# Shaping a minibinder against a Ferrimonas beta propeller

The target is a WD40-like Beta Propeller Repeat from Ferrimonas.

Target sequence: MVTSLMLAAALAAPHPPQLRPLPPVLDEISGIAWDGRQLWAHNDSGDSARLFRFSAQGEPLGQVRFSGVRARDWEDVASDGEHLFVADCGNNRGNREDLTIYRTPIPEGEGPVSAVPIQFSFAEQTDFSRKGYTHNFDCEALVATKESLWVFSKNWGNGRSRVYKLPKIPGSYRVEAQQSLPVWGYISAADWQPQTGKLALLGYRGGLNFNAFVWIADLTEQGVDWEHAKEYQPVGDGQWEALTWISPDTLLLGKESSDVSDAGWQLWQPPKATE

Starting binder: MSEEELKKEVDGKFAPFNRAVRKFMKKIKKVLEKDREKAERKARKFLEEDFSDPEIRERFEKAFKAYFDKGPDGSLEKMAEIREEMLEEARERQ

A model of the two together, with the target as the first chain:
Amino acid sequence: MVTSLMLAAALAAPHPPQLRPLPPVLDEISGIAWDGRQLWAHNDSGDSARLFRFSAQGEPLGQVRFSGVRARDWEDVASDGEHLFVADCGNNRGNREDLTIYRTPIPEGEGPVSAVPIQFSFAEQTDFSRKGYTHNFDCEALVATKESLWVFSKNWGNGRSRVYKLPKIPGSYRVEAQQSLPVWGYISAADWQPQTGKLALLGYRGGLNFNAFVWIADLTEQGVDWEHAKEYQPVGDGQWEALTWISPDTLLLGKESSDVSDAGWQLWQPPKATE
Amino acid sequence: MSEEELKKEVDGKFAPFNRAVRKFMKKIKKVLEKDREKAERKARKFLEEDFSDPEIRERFEKAFKAYFDKGPDGSLEKMAEIREEMLEEARERQ
């Protein structure tokens, strides 16, 4: 359980970063978003269609439930300060034809939440048979910029991540990748900071202990400036599945529980870029 | 092929199974505490459904046996051994 005192202390203390326990209900944390005032989080597949709320100090504030929304495989949540966007797009076997981002105005109360669907498909994917972990059409990371949504593929087969730009308005979109980023791993979460324009991409390289990394790069409406991207390894072993900017210079990263450790979250301040 | 390139190739094959097996081990912990034979049946079913290559399946069965006998640390040791075996086989093919 994360208490408000523990999270607030972590936010006030610059270094060293410390892992803080997550509430047991977020044992399989998969997504987290900062909306400018509150944190929103959800679990991996197998939970109901709900988001958990936390104060700016990390104090639990309850949950909201989505009405009329199927939670097939929620992988990330993002905010642009006016809406929440939930990516129901997990596609481990490459056989889904119903990838959806749900948009809802940021909830103010605890009543049921309604959402509008933004449906999409990857234009490059033409085979929807069930696949092993060799395909490049899994989906695990979503950001919202001022004008657009951005999806980053989790490629099992080639160590890259494709960048897809989508509208924020309801519809059904067949989208082509704008870029293919040599991330050298498996992207699991992303977020964009509106004051700095910085994208953070969380992923892991594999091996026994996953070897999590975070890429930091500029993202504009023209795409990711990969030429100037920088990689960091700010966290230890484990399945790090969620991240969000909580300020212009600080990320919050979430780790789900494993066979050897409890779920937790941790602050990190990337080094500032210099000329 | 350099050692780094070889590790990348091997870890591309190892990573999804490492992740899937360990998430499943977490899910069956309570079952194992009550009824080992039931946990073994569930693990066998999981392996048959998700690990179509019989050689890979046989290897990861050993990780489950280590988990059932010795708990998480034992399975982690076995998973490390499996990864090293895969690396060694890849080196021998060069």

All structures and binding effects here are computed predictions, and none has been tested in the lab.

## The middle of helix 1

Should I prioritize G12→L when choosing which binders to make?

Result: Yes, predicted binding rises, and this mutant becomes the incumbent, the design to beat. The binder's G12 only grazes target Y186. Leucine rests against target N158 and Y186, with a backbone hydrogen bond to the latter. It probably helps by covering surface that glycine cannot reach, and it may also steady the helix.

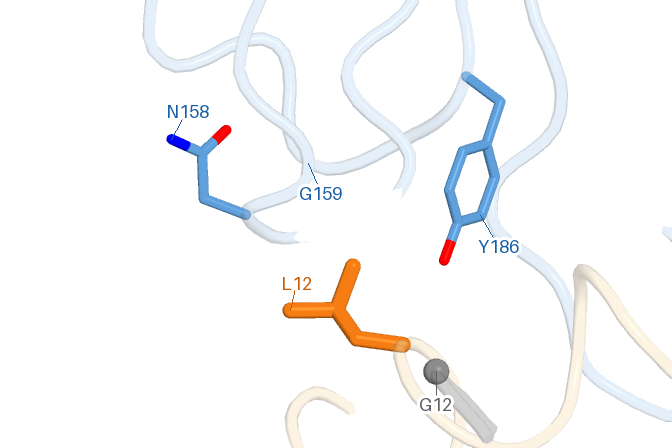
G12→L beside target N158, G159 and Y186, with the old side chain gray, the new one orange and target residues blue. Dashes in these pictures mark polar contacts in a single prediction; the discussion ignores those that don't recur across predictions.

Does the mutant with A15→F, R19→Y and M25→F gain or lose affinity relative to the incumbent?

Result: It gains predicted affinity, and all three substitutions carry forward. F15 keeps alanine's contacts with target Y186 and G206 and also reaches Y204 and F210. R19 forms a salt bridge with target E241 but sits near the positive K154; Y19 gives up both and lies against target Y133, W156 and F210. Aromatic rings plausibly suit this aromatic patch. Position 25 has no lasting target contact either way, but credit cannot be divided among the three.

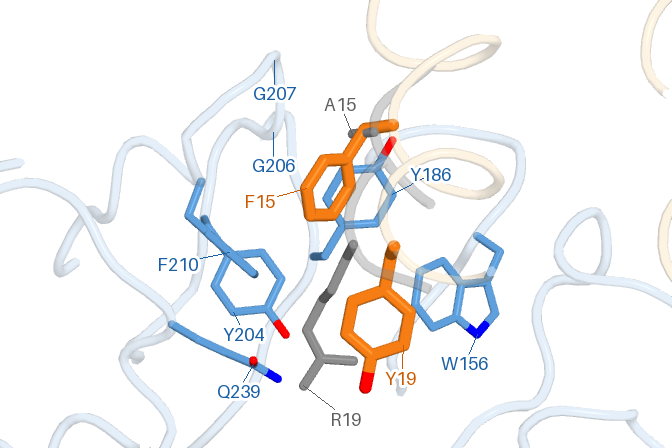
R19→Y and A15→F among target W156, Y186, Y204 and F210.

How does Y19→K affect the bound state?

Result: The modeled bound state is destabilized, so Y19 stays. Lysine touches target Y204 and F210, but abandons Y133 and W156 and returns a positive charge to the neighborhood of K154. Lost ring packing and charge repulsion are both likely costs.

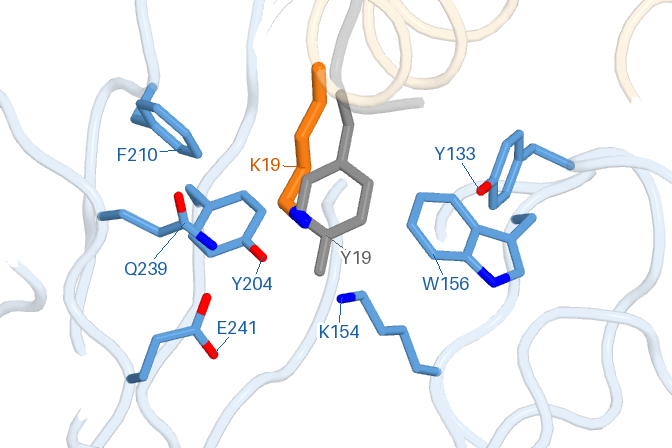
Y19→K near target Y133, K154, W156, Y204 and F210.

What happens to binding with F15→I, P16→V and K27→E?

Result: It is predicted to fall sharply, and the incumbent stands. I15 and V16 touch the same target residues as their predecessors, while E27 loses lysine's faint contact with target S45. Those contacts do little to explain so large a drop. The beta-branched isoleucine and valine may fit the helix poorly, but no single substitution can be blamed.

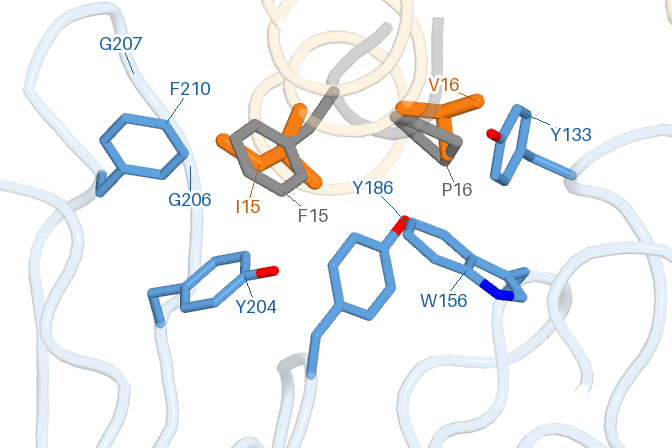
F15→I and P16→V against target Y133, W156, Y186, Y204 and F210.

## Helices 2 and 4 along the target's loops

Is F46→Y worth prioritizing?

Result: There is no particular reason to, as predicted binding is about the same. F46 stays. Either ring on helix 2 merely brushes target R93 and Y133, and the added hydroxyl finds no evident partner.

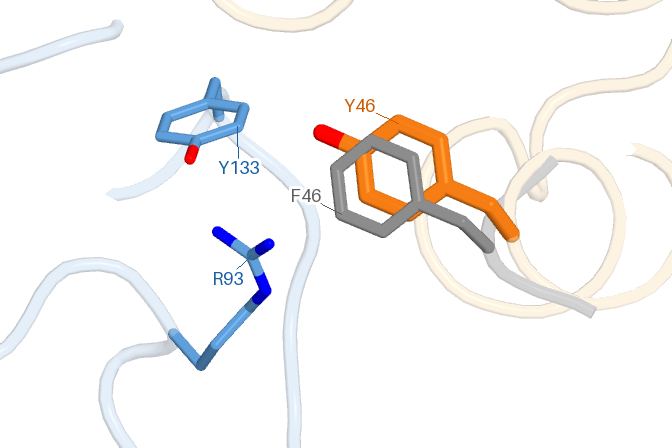
F46→Y beside target R93 and Y133.

Could you tell me whether E49→R gains or loses affinity?

Result: Neither is predicted to any clear degree, so E49 remains. Arginine still lies against target R130, but a salt bridge becomes a pairing of like charges. Meanwhile, binder K26 gains a salt bridge with target E28. That may compensate, or the original bridge may simply be worth little.

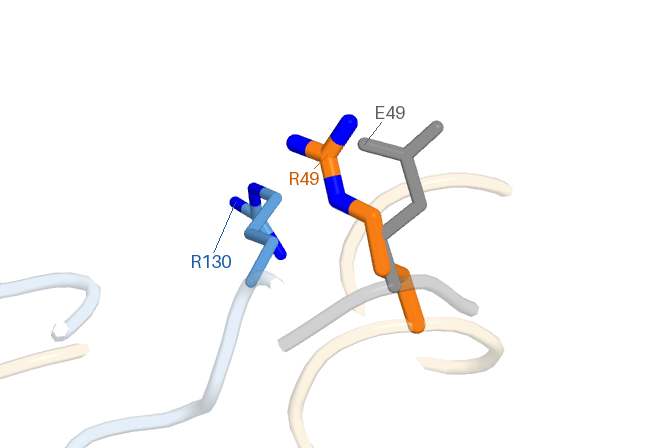
E49→R next to target R130.

How would you characterize the impact of P72→I on the bound state?

Result: The computed bound state is about as stable as before, and P72 is kept. Both side chains, on helix 4, touch target D259. Binder K26 again pairs with target E28, while binder N18 loses its hydrogen bond to the backbone of target L208. Proline's ring does not seem essential here.

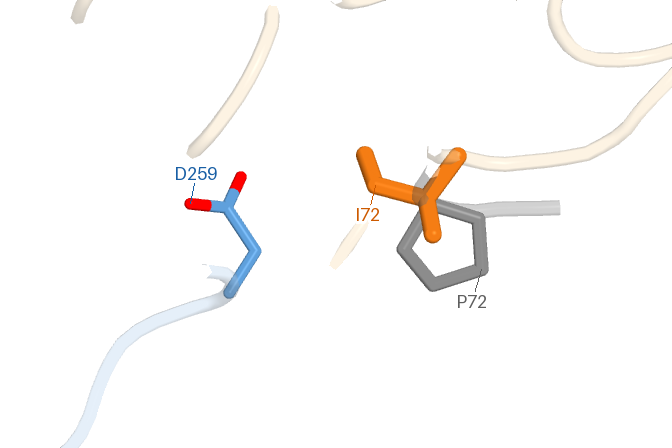
P72→I next to target D259.

## Along helix 1 and across to helix 4

Where does binding go with K8→F, F15→L and F17→L?

Result: Predicted binding goes far down, and none of the three is kept. F8 retains lysine's contact with target W184 and adds G159. L15 keeps the partners of F15 and adds target R205, while L17 loses phenylalanine's contact with target T134. Touching more residues evidently need not mean fitting better. Replacing F15 again accompanies a large loss, though other substitutions are present both times.

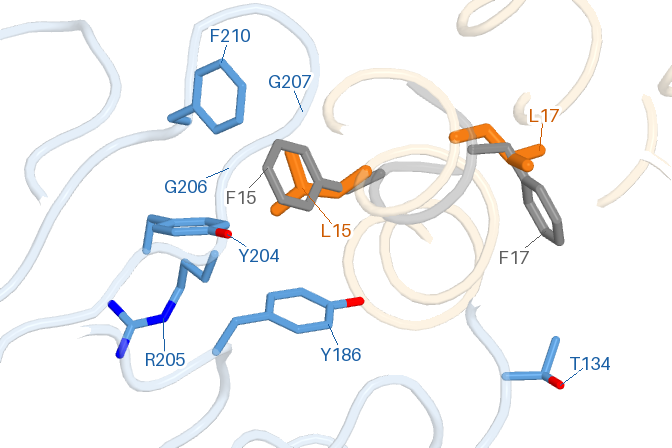
F15→L and F17→L with target T134, Y186, Y204, R205 and F210.

Should I prioritize the mutant combining K8→V, R22→V and R83→V?

Result: No, predicted binding falls, and the incumbent holds. V8 no longer reaches target W184. V22 touches target F210 but cannot make arginine's hydrogen bond to the L208 backbone, and binder N18 loses its bond there too. V83 gives up glancing contacts with target G207 and L208. Valine may be too short and nonpolar for these roles, although the individual costs are unknown.

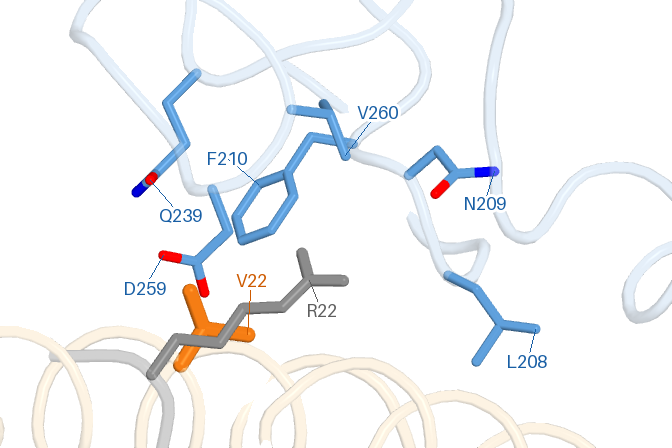
R22→V near target L208, N209, F210 and D259.

Does M79→L lose or gain affinity against the incumbent?

Result: It is predicted to gain affinity and becomes the new incumbent. Both methionine and leucine only skim target L208, so direct contact does not explain the gain. Elsewhere, binder D11 shifts from target G207 to G206, binder L12 picks up target N158, and binder N18 replaces F14 in packing against target L208. Leucine might subtly adjust how helix 4 supports helix 1.

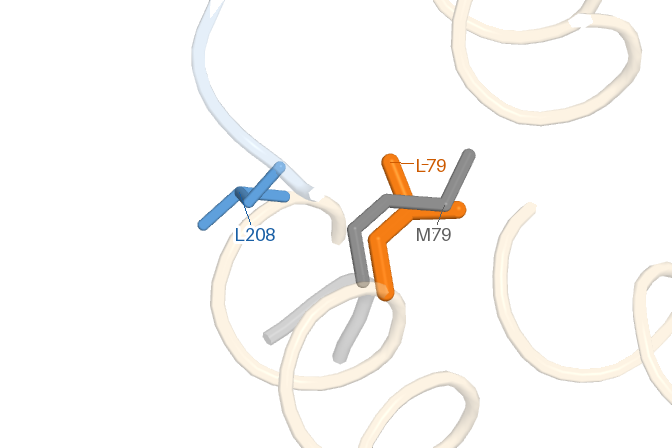
M79→L beside target L208.

What does K8→R do to the bound state?

Result: It destabilizes the modeled complex, so K8 stays. Arginine preserves both the charge and the contact with target W184, yet binder L12 loses its own contact with that tryptophan. Binder D11, F14 and N18 also revert to their earlier packing. The broader tip of arginine may crowd L12 away.

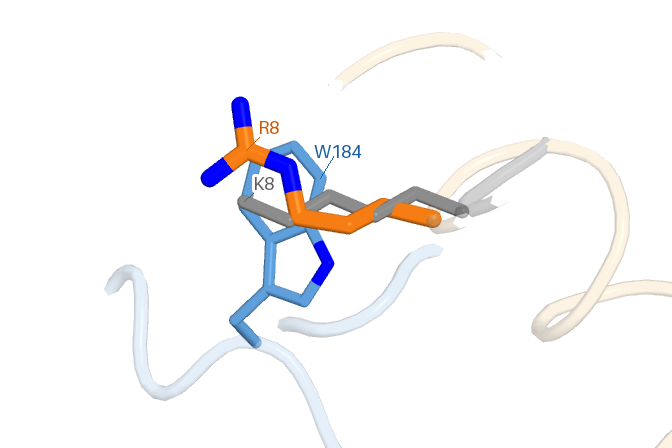
K8→R against target W184.

## The margins of the interface

What happens to binding in the L79→W mutant?

Result: It is expected to drop steeply, and L79 remains. Tryptophan hardly meets target L208, just like leucine. Binder L12, however, loses target N158 and W184, while binder K8 comes close to the like-charged target R205. The bulky ring may disturb the helix bundle and shift helix 1.

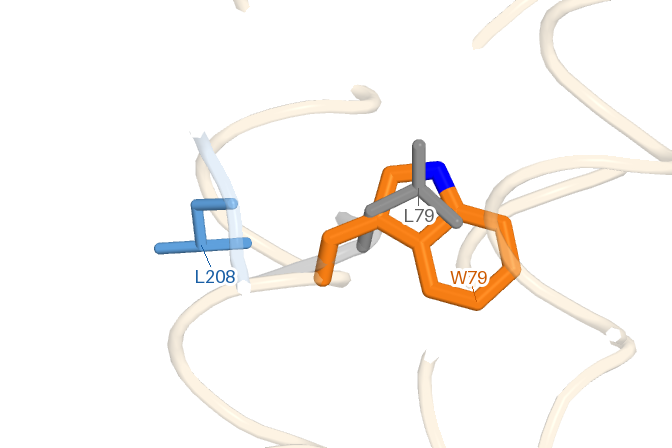
L79→W beside target L208.

Does F46→L deserve priority among the binders to make?

Result: No, predicted binding falls a long way, so F46 is retained. Leucine keeps a slight contact with target R93 but loses the one with Y133, and binder F17 comes away from target T134. Since tyrosine is tolerated here in an earlier incumbent, an aromatic ring may be needed to brace the binding face.

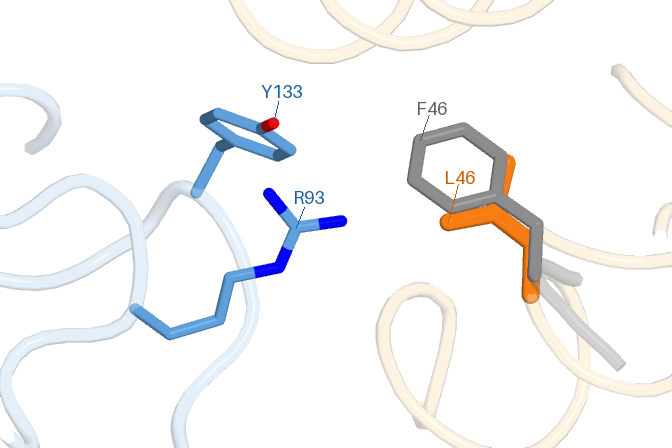
F46→L near target R93 and Y133.

Is affinity gained or lost with L79→S?

Result: Predicted affinity is lost, and the incumbent is unchanged. Serine also just brushes target L208, but binder N18 loses its hydrogen bond to the backbone of target G207, and binder L12 leaves target N158. With methionine, tryptophan and serine all trailing leucine, this position appears to favor a medium-sized, compact hydrophobe.

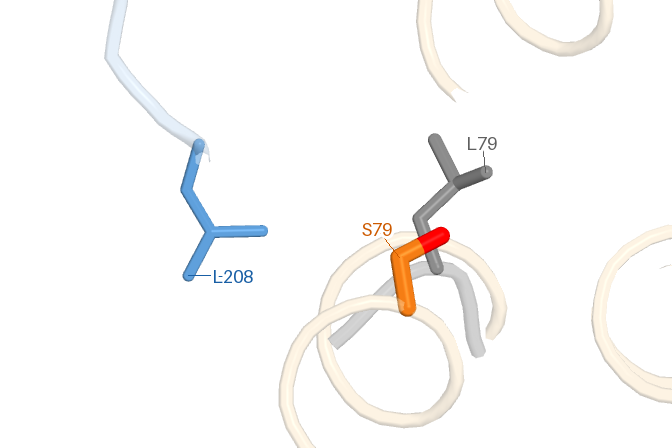
L79→S beside target L208.

## The whole interface

The best design carries G12→L, A15→F, R19→Y, M25→F and M79→L. It is predicted to bind far better than the starting design, and its interface is modeled with confidence.

Final binder: MSEEELKKEVDLKFFPFNYAVRKFFKKIKKVLEKDREKAERKARKFLEEDFSDPEIRERFEKAFKAYFDKGPDGSLEKLAEIREEMLEEARERQ

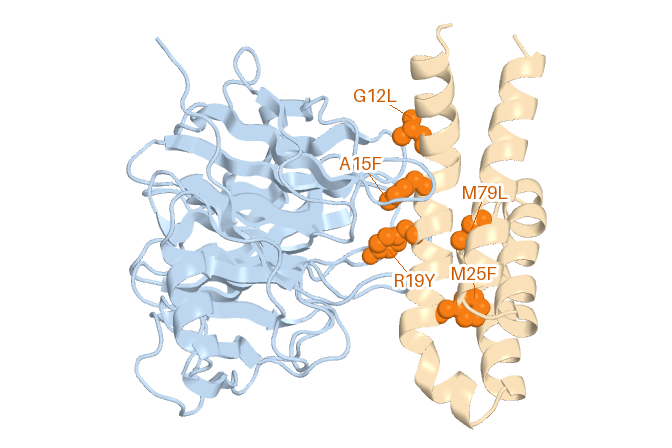
The final complex, with the target pale blue, the binder pale orange and side chains that differ from the start as orange spheres.

The predictions favor a binder whose helix 1 presents a hydrophobic, aromatic face. That means leucine at 12 against target N158 and W184, and tyrosine at 19 against target Y133, W156 and F210. Phenylalanine at 15, among target Y186, Y204 and F210, also looks preferred, although it is never changed alone.

Polar side chains surround this face in the model. Binder N18 and R22 hydrogen-bond to the backbone of the target's G207–L208 loop, binder K23 and K26 pair with acidic target residues, and binder D50 pairs with target R93 and R130. None of these is tested individually, while positions 49 and 72 tolerate the substitutions tried.

At the margins, the predictions favor lysine at 8, an aromatic ring at 46 and leucine at 79, even though the latter two scarcely reach the target. They argue against lysine at 19 beside target K154, arginine at 8, leucine at 46, and either a very bulky or a small polar side chain at 79.